Client: The target is a TetR/AcrR family transcriptional regulator from Maritalea: MGRKAKHDKTDWLLAAFKTLGEEGIDGVKVERIAKKLNTTKGSFYWHFADRPALLTQMLEFWEQEGTHEIINALDDQGNSASEKLRALARLSTATQIHGLDSIAVEGALRAWAGQEPWVGDRIRATERARIEYVAHLLEQMGYDNPSAKEIAHQLYLMLLGLYSIMRHDPHPGHSQAFIAFADQLADKSR

The starting nanobody, numbered sequentially along its chain, is: QVQLQESGGGLVQAGDSLRLSCAASGRTLVLHILGWFRQAPGKEREFVAASFLLKSYADSVKGRFTISRNNAKNTVYLQMNSLKPEDTAVYYCVAAEPDKDITNLKPEDIAYWGQGTQVTVSS

Predicted starting complex, target first:
């Protein structure tokens, strides 16, 4: 019964994210993704009620697995704030995650948010959580609260700028510059 | 440096269940792909399962095996149900950098290998 579905929810989510990165939100359609998976629309409905459910779960995955679960995992390990910041900087600048073009996905997600207020609301909440976490790490490193908040915000804007420039100029130096700046912050050099 | 220690291997009968555990030490691997490869006698090492943000399984084990992680203990588990004689192999705990494709992991993608634990399924 479950084995006959052939593609689990993860396969559909990955294919949907790949489509989002390559074609934008308008390309994320059940039938198109089914063709990419070499399967039928019928197998989709084993996992999702409809297209809106897929879209909602894509955002939920990005929010939970891509942000909150990473934060929880880092905090569970008991690593220093400096080690956590270094790890986050490296993960956030990875050009590929699970075979997905991470840069293209992140860019397409923001384009989608700019078109749809409900998507924008959800993305904004998650971005606030990301910035707040980095500010928290900076405070643990000895930055005062106003400086920690300001630097965390600036670092996040730099990350978004990196995502933007990499779409048309995929030079590894851009990621290296971002990582170098994050490393300087982690060294507590002020 | 990093060490991966497997446990839970053994001899079981077809249809039985077995749970493998792998404890990581040395450095945090919370932002790494953790998983399992296996090698049957006379065969190449093959992918079994992996976990990081998503879970991925080889077709031969889907629906029977379940991978899980406990990040606080730096441990990954493989629950193996409905075991078959063809599941007989040395099972290796593995870790890879997060930029690898979890759906198509190859032995050359693996940064750290465990020593392996024997699983034998008799008919």

Consultant: The structures and changes in binding I describe are all computed predictions, with no measurement behind them.

Client: What does F52W/L54K/D99S/D101S do to the starting design?

Consultant: It is predicted to impair binding. In the starting nanobody's CDR2, F52 rests against target L91 and H98, while L54 sits among target T10, L14, F61 and H98. In CDR3, D99 grazes target Q96 and D101 meets target H98 and G99. The new design has no reliable placement. A charged lysine in the largely nonpolar site around L54 is a plausible problem, but the substitutions cannot be judged separately.

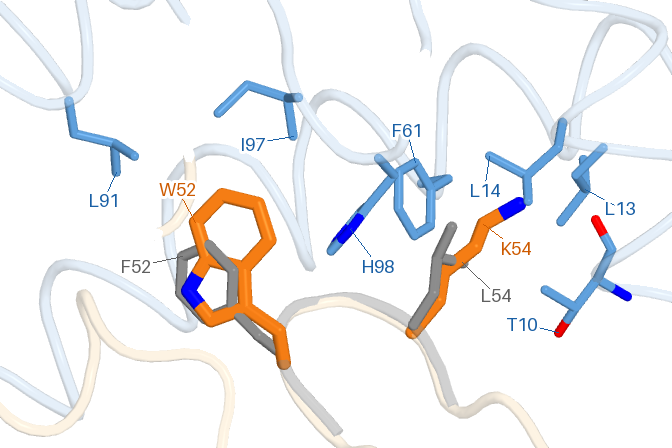
L54K and F52W are overlaid on the earlier pose near target L14, F61, L91 and H98, with old side chains gray, new ones orange and target residues blue. Here and below, any dashes link polar atoms that lie close in one sampled model; the text follows the consensus of the predictions, so the two can differ.

Client: What about L54A alone?

Consultant: That is predicted to be damaging, and the complex becomes uncertain. Alanine keeps the nonpolar character of leucine but has much less reach. I infer that this position needs enough bulk to meet target L14 and F61.

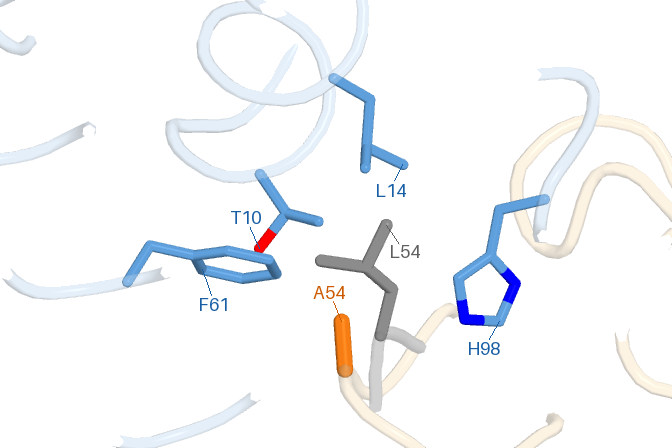
L54A is shown with target T10, L14, F61 and H98.

Client: How does T28S, in CDR1, fare?

Consultant: It is predicted to improve binding and becomes the baseline. Threonine touches and hydrogen-bonds to target Q77 and N79. Serine, a methyl group smaller, keeps only the hydrogen bond to Q77, and binder D101 also loses close contact with target H98. These losses do not explain the gain.

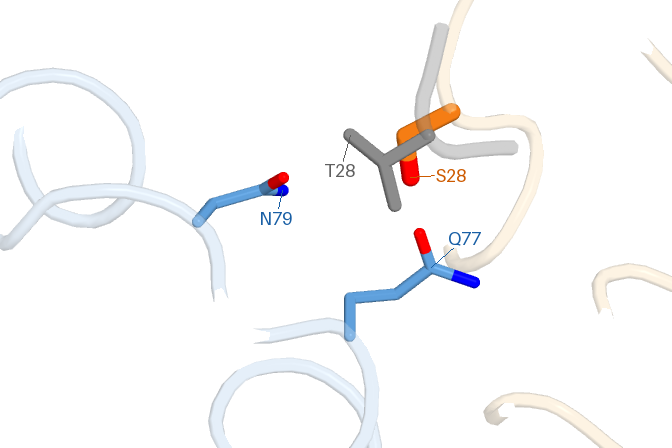
T28S appears beside target Q77 and N79.

Client: And L54F on that baseline?

Consultant: Phenylalanine is predicted to be advantageous, so it is carried forward with S28. It retains leucine's contacts with target T10, L14, F61 and H98 and extends to L13 and F17. Framework residue N71 of the binder also gains contact with target A73. The larger ring probably fills the hydrophobic pocket more completely, with aromatic neighbors that suit it.

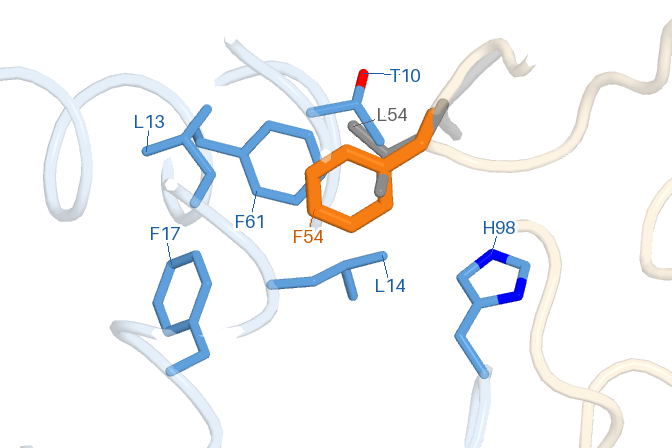
L54F is drawn among target T10, L13, L14, F17, F61 and H98.

Client: What happens with S28D?

Consultant: It is predicted to impair binding severely. The baseline serine hydrogen-bonds to target Q77, whereas the aspartate design has no dependable pose. Aspartate brings a negative charge and gives up the hydroxyl, but without a trustworthy structure the cause stays open.

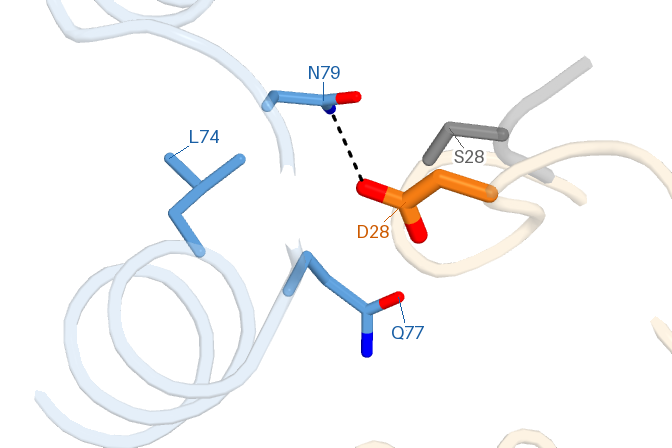
S28D is shown near target L74, Q77 and N79.

Client: What does F52S do?

Consultant: This substitution is predicted to be very damaging. In the baseline, F52 lies against target I70 and H98, and its backbone hydrogen-bonds to H98. With serine, the nanobody cannot be placed with confidence. Serine could still offer the same backbone, so the missing ring is the likelier cause.

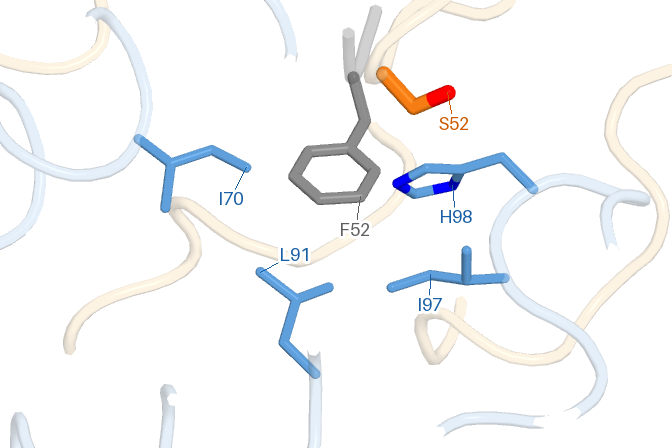
F52S appears with target I70, L91, I97 and H98.

Client: And F52N?

Consultant: Asparagine is also predicted to impair binding greatly, again leaving the pose unresolved. It is larger than serine, but its polar amide cannot reproduce a broad nonpolar face against target I70 and H98. Together, these designs suggest that position 52 needs hydrophobic bulk.

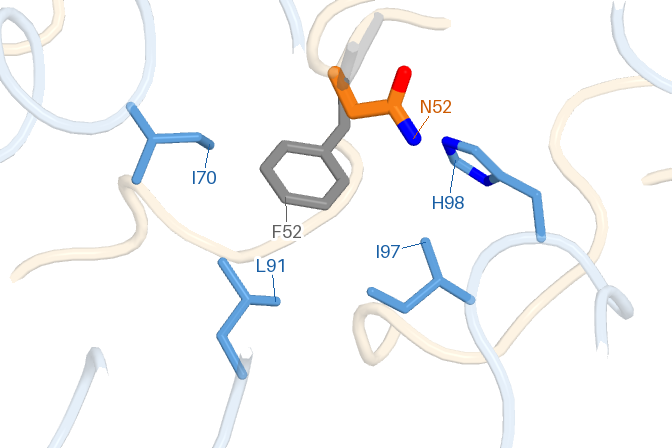
F52N is overlaid on the earlier pose beside target I70, L91, I97 and H98.

Client: How does S28D/L31F/P98K/D101S compare with the baseline?

Consultant: The combination is predicted to improve binding, and it becomes the new baseline. In CDR1, F31 meets the same target residues as leucine, I70, L74, A87 and L91, and may fill that hydrophobic patch better. D28 touches target Q77 without serine's hydrogen bond. In CDR3, K98 keeps proline's backbone hydrogen bond with target H98 and adds contact with L91, plausibly through its carbon chain. Binder S101 remains peripheral.

Elsewhere, binder F52 gains target I97, and binder L53 forms a backbone hydrogen bond to target H98 as binder F52 and K100 lose theirs. No single substitution can take the credit. Since S28D alone is predicted to be very damaging, its effect seems to depend on the surrounding sequence.

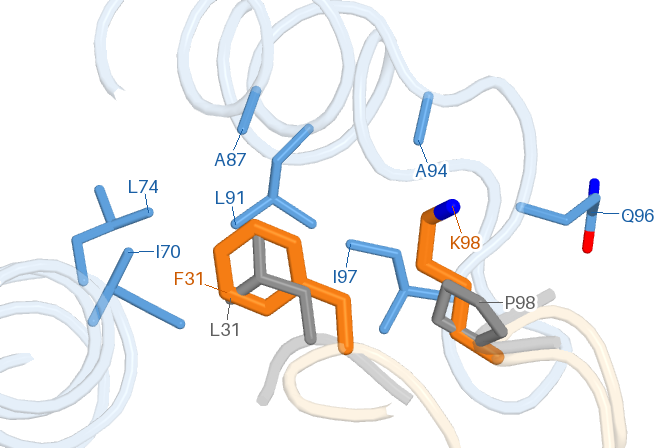
L31F and P98K are shown with target I70, L74, A87, L91, A94, Q96 and I97.

Client: What comes of D28G/F31V/F54Y/S101N?

Consultant: Predicted binding is heavily impaired, and no convincing complex emerges. Glycine removes the side chain touching target Q77, valine offers less surface to the patch around L74 and L91, and tyrosine adds a hydroxyl to the ring beside F17 and F61. Binder position 101 has little contact to lose. I suspect the changes at the hydrophobic sites, though neither is isolated.

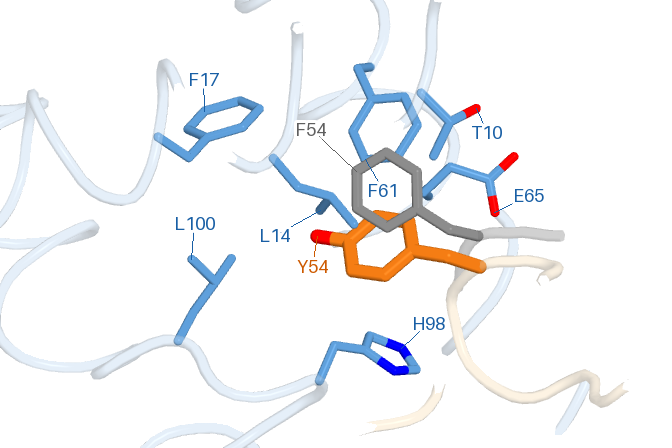
F54Y is drawn with target T10, L14, F17, F61, E65 and H98.

Client: What about V30A/F31L/K55N/T103D?

Consultant: That set is predicted to be highly damaging. The modelled nanobody adopts a different pose. V30 touches target A73 and Q77 in the baseline, but A30 has no consistent partner, and residue 31 leaves its hydrophobic patch for target E63 and H68. The backbone hydrogen bond from binder K55 to target T10 disappears, with N55 merely brushing target H136.

Binder residue 103 moves from the fringe of target T10, D11 and L14 to form a backbone hydrogen bond with E132, where its new negative charge lies unfavorably near E132 and E139. These contacts describe the shift without revealing which substitution causes it.

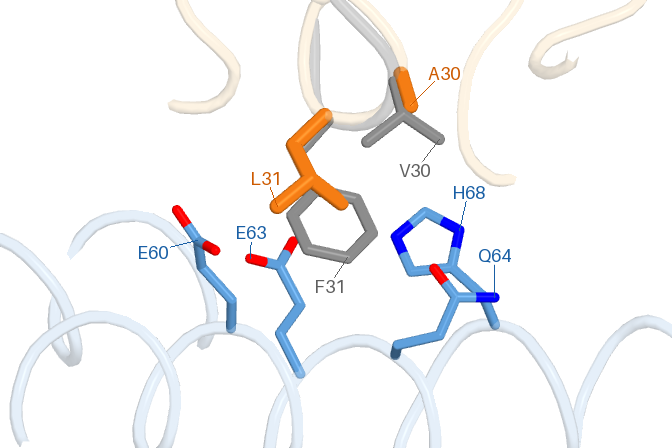
F31L and V30A appear near target E60, E63, Q64 and H68, with the old binder overlaid on the new pose.

Client: What if F54L is the only substitution?

Consultant: Returning to leucine is predicted to impair binding sharply. It still meets target T10, L14, F61 and H98 but no longer reaches L13 or F17. Binder F31 loses target A87, F52 loses I97, and the backbone hydrogen bond to H98 passes from L53 back to F52. Binder D28 gains a hydrogen bond to target Q77 and T103 gains contact with D11, apparently without compensating. This supports the idea that the pocket favors a full phenyl ring.

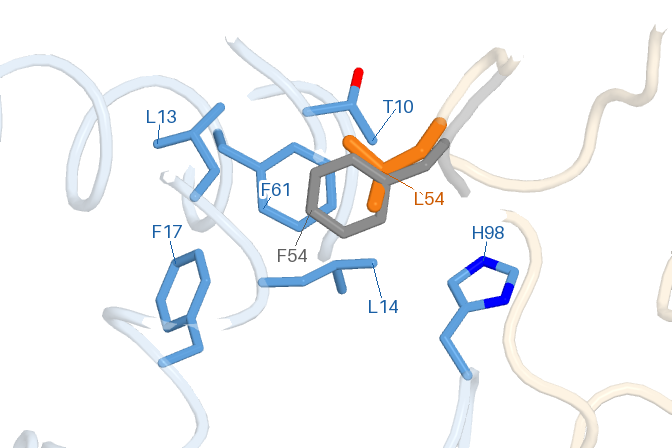
F54L is shown among target T10, L13, L14, F17, F61 and H98.

Client: How does L53Y/F54Y/D99S/I102T do?

Consultant: It is predicted to be strongly damaging, with no credible pose. In the baseline, binder L53 nestles against target I70 and I97 while F54 occupies its pocket, so the tyrosines may crowd these sites or bury hydroxyls without partners. Binder D99 contacts target Q96 and shares a backbone hydrogen bond with G99, and binder I102 leans on target H98. Smaller polar replacements could weaken these CDR3 contacts, but the individual effects are unknown.

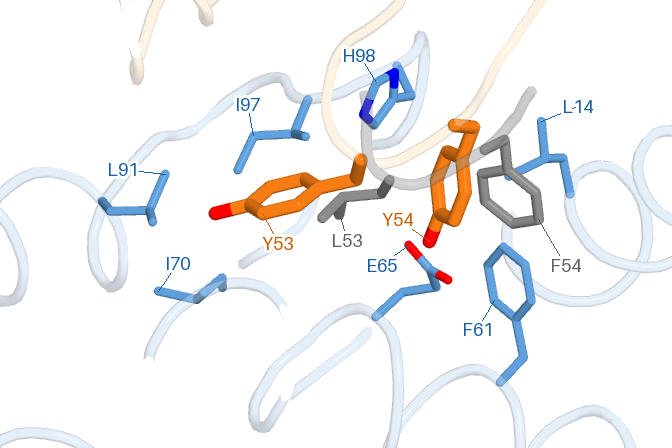
L53Y and F54Y are drawn with target L14, F61, E65, I70, L91, I97 and H98.

Client: And D28Q/V30L/F31G/S101A?

Consultant: A large impairment of binding is predicted, and the nanobody's position is uncertain. Glycine strips away the ring that covers target I70, L74, A87 and L91 and makes CDR1 more flexible, so it is my main suspect. The longer side chains at binder positions 28 and 30 might also fit poorly near target Q77, while S101A alters only a glancing contact.

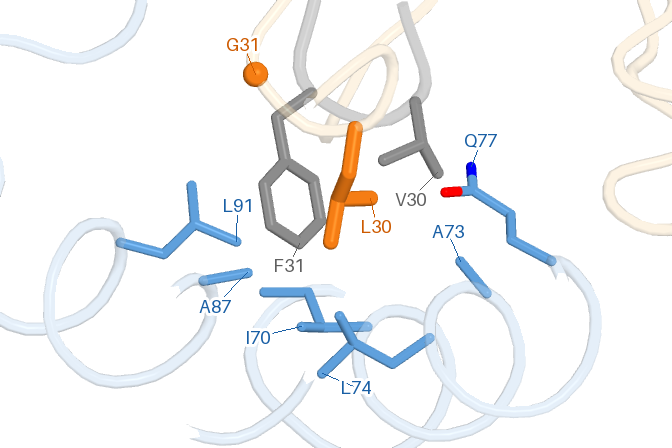
V30L and F31G appear beside target I70, A73, L74, Q77, A87 and L91.

Client: What is the outlook for V30S/L53Y/K98L/D99L?

Consultant: These substitutions together are predicted to be very damaging. Serine removes valine's nonpolar surface beside target A73, and tyrosine again replaces the leucine against target I70 and I97. Binder K98 and D99 make backbone hydrogen bonds with target H98 and G99, which leucines could keep only if the loop holds its shape. With no reliable structure, I cannot tell which change matters most.

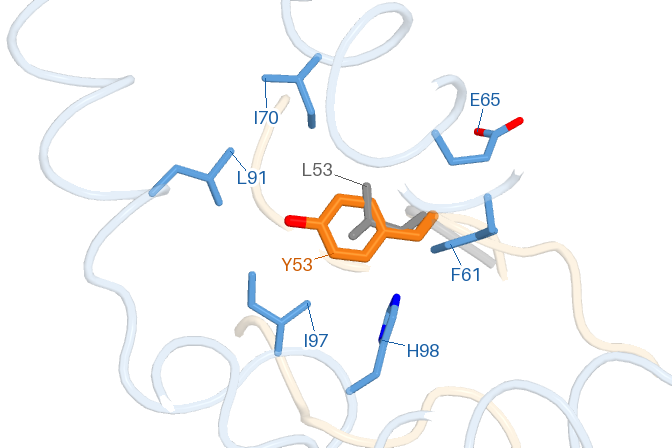
L53Y is overlaid on the earlier pose near target F61, E65, I70, L91, I97 and H98.

Client: What does D28G/F54L/D99G/T103L give?

Consultant: It is predicted to impair binding badly, and the model settles on no clear arrangement. F54L alone already carries a large predicted penalty, which may be explanation enough. The glycines also remove side chains that meet target Q77 and Q96 and may loosen their loops. Binder T103 only skims target T10, D11 and L14, and leucine's effect there is unclear.

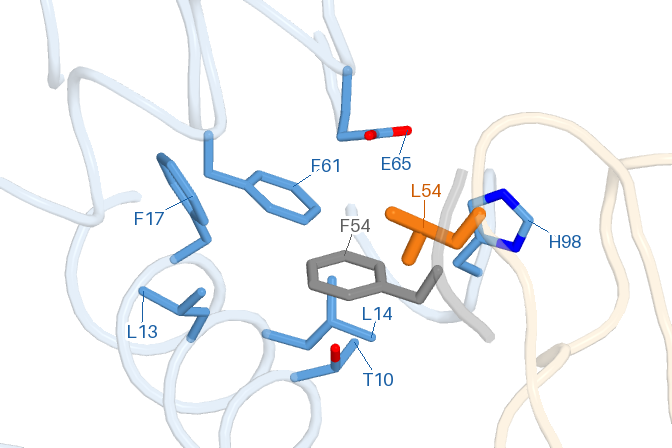
F54L is drawn with target T10, L13, L14, F17, F61, E65 and H98.

Client: How about D28H/L53K/K98Y/K100L?

Consultant: This design is predicted to be severely damaging, and it lacks a trustworthy pose. L53K puts a charge where leucine meets the nonpolar target residues I70 and I97, a plausible but unproven cause. The other substitutions alter binder D28 beside target Q77, K98 beside L91, and K100, which only brushes H98 and G99.

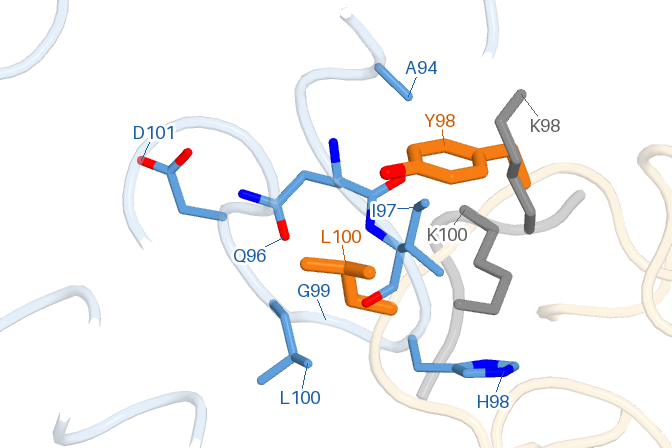
K98Y and K100L are overlaid on the earlier pose near target A94, Q96, I97, H98 and G99.

Client: What does D28S do by itself?

Consultant: It is predicted to be tolerated, with essentially no change, so the baseline keeps D28. Serine restores a hydrogen bond to target Q77 in place of aspartate's simple contact. Neither that bond nor the negative charge seems decisive in this background, and the earlier gain probably comes from the substitutions accompanying S28D.

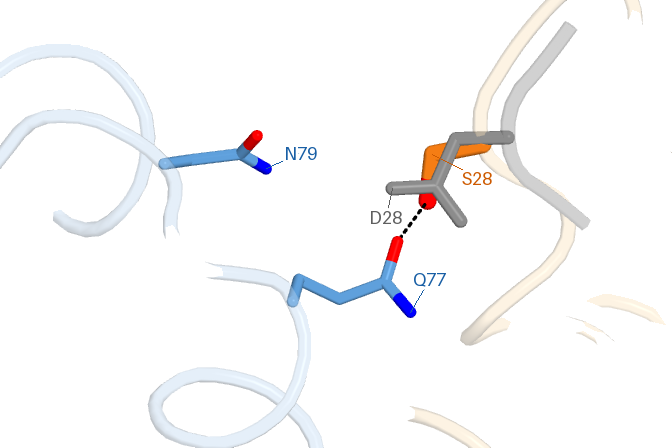
D28S appears beside target Q77 and N79.

Client: And D28P/S56A/K98Y/S101P?

Consultant: The set is predicted to be tolerated, about level with the baseline, which stays. Binder Y98 keeps the backbone hydrogen bond with target H98 and the contact with L91, and adds A94 and I97, while binder F52 loses I97. P28 only grazes target Q77 and N79, binder position 56 has no consistent contact either way, and P101 stays peripheral. Gains and losses may cancel, and leaving the main hydrophobic side chains intact probably helps.

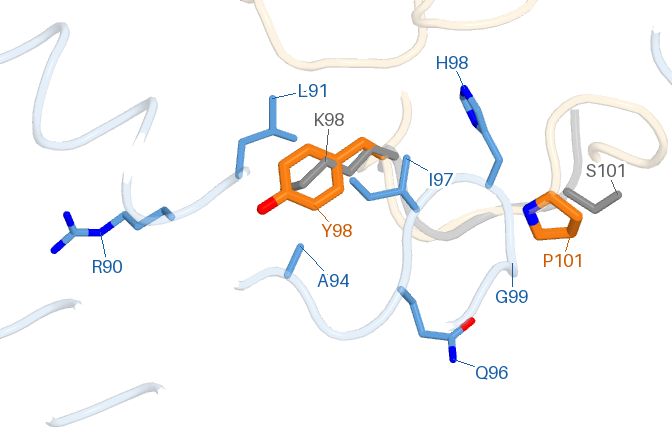
K98Y and S101P are shown with target R90, L91, A94, Q96, I97, H98 and G99.

Client: Which design is best overall?

Consultant: The one carrying T28D/L31F/L54F/P98K/D101S relative to the start. It has a confidently modelled interface and is predicted to improve binding greatly over the starting nanobody.

Its sequence is: QVQLQESGGGLVQAGDSLRLSCAASGRDLVFHILGWFRQAPGKEREFVAASFLFKSYADSVKGRFTISRNNAKNTVYLQMNSLKPEDTAVYYCVAAEKDKSITNLKPEDIAYWGQGTQVTVSS

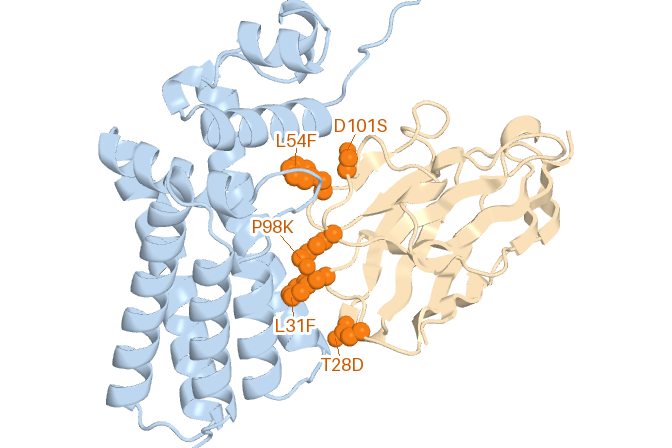
The whole final complex has the target in pale blue, the binder in pale orange and side chains differing from the start as orange spheres.

Client: What does this target want from a binder?

Consultant: The predictions favor hydrophobic side chains in CDR1 and CDR2, supported by backbone hydrogen bonds. The clearest preference is phenylalanine at binder position 54, in the pocket lined by target L13, L14, F17 and F61. They also favor F52 against target I97 and H98. Less directly, they support F31 over target I70, L74, A87 and L91, L53 against I70 and I97, and V30 beside A73.

In the best model, the backbones of binder L53, K98 and D99 hydrogen-bond to target H98 or G99, while binder K55 and N71 make backbone hydrogen bonds to target T10 and Q77. A salt bridge joins binder K62 to target D8, though its contribution is untested. Binder positions 28, 56, 98 and 101 allow some variety, depending on context.

The predictions argue against shrinking F54 or replacing F52 with a small polar residue. Lysine or tyrosine at 53 or 54, and valine or glycine at 31, also look risky, although that evidence comes only from combined substitutions.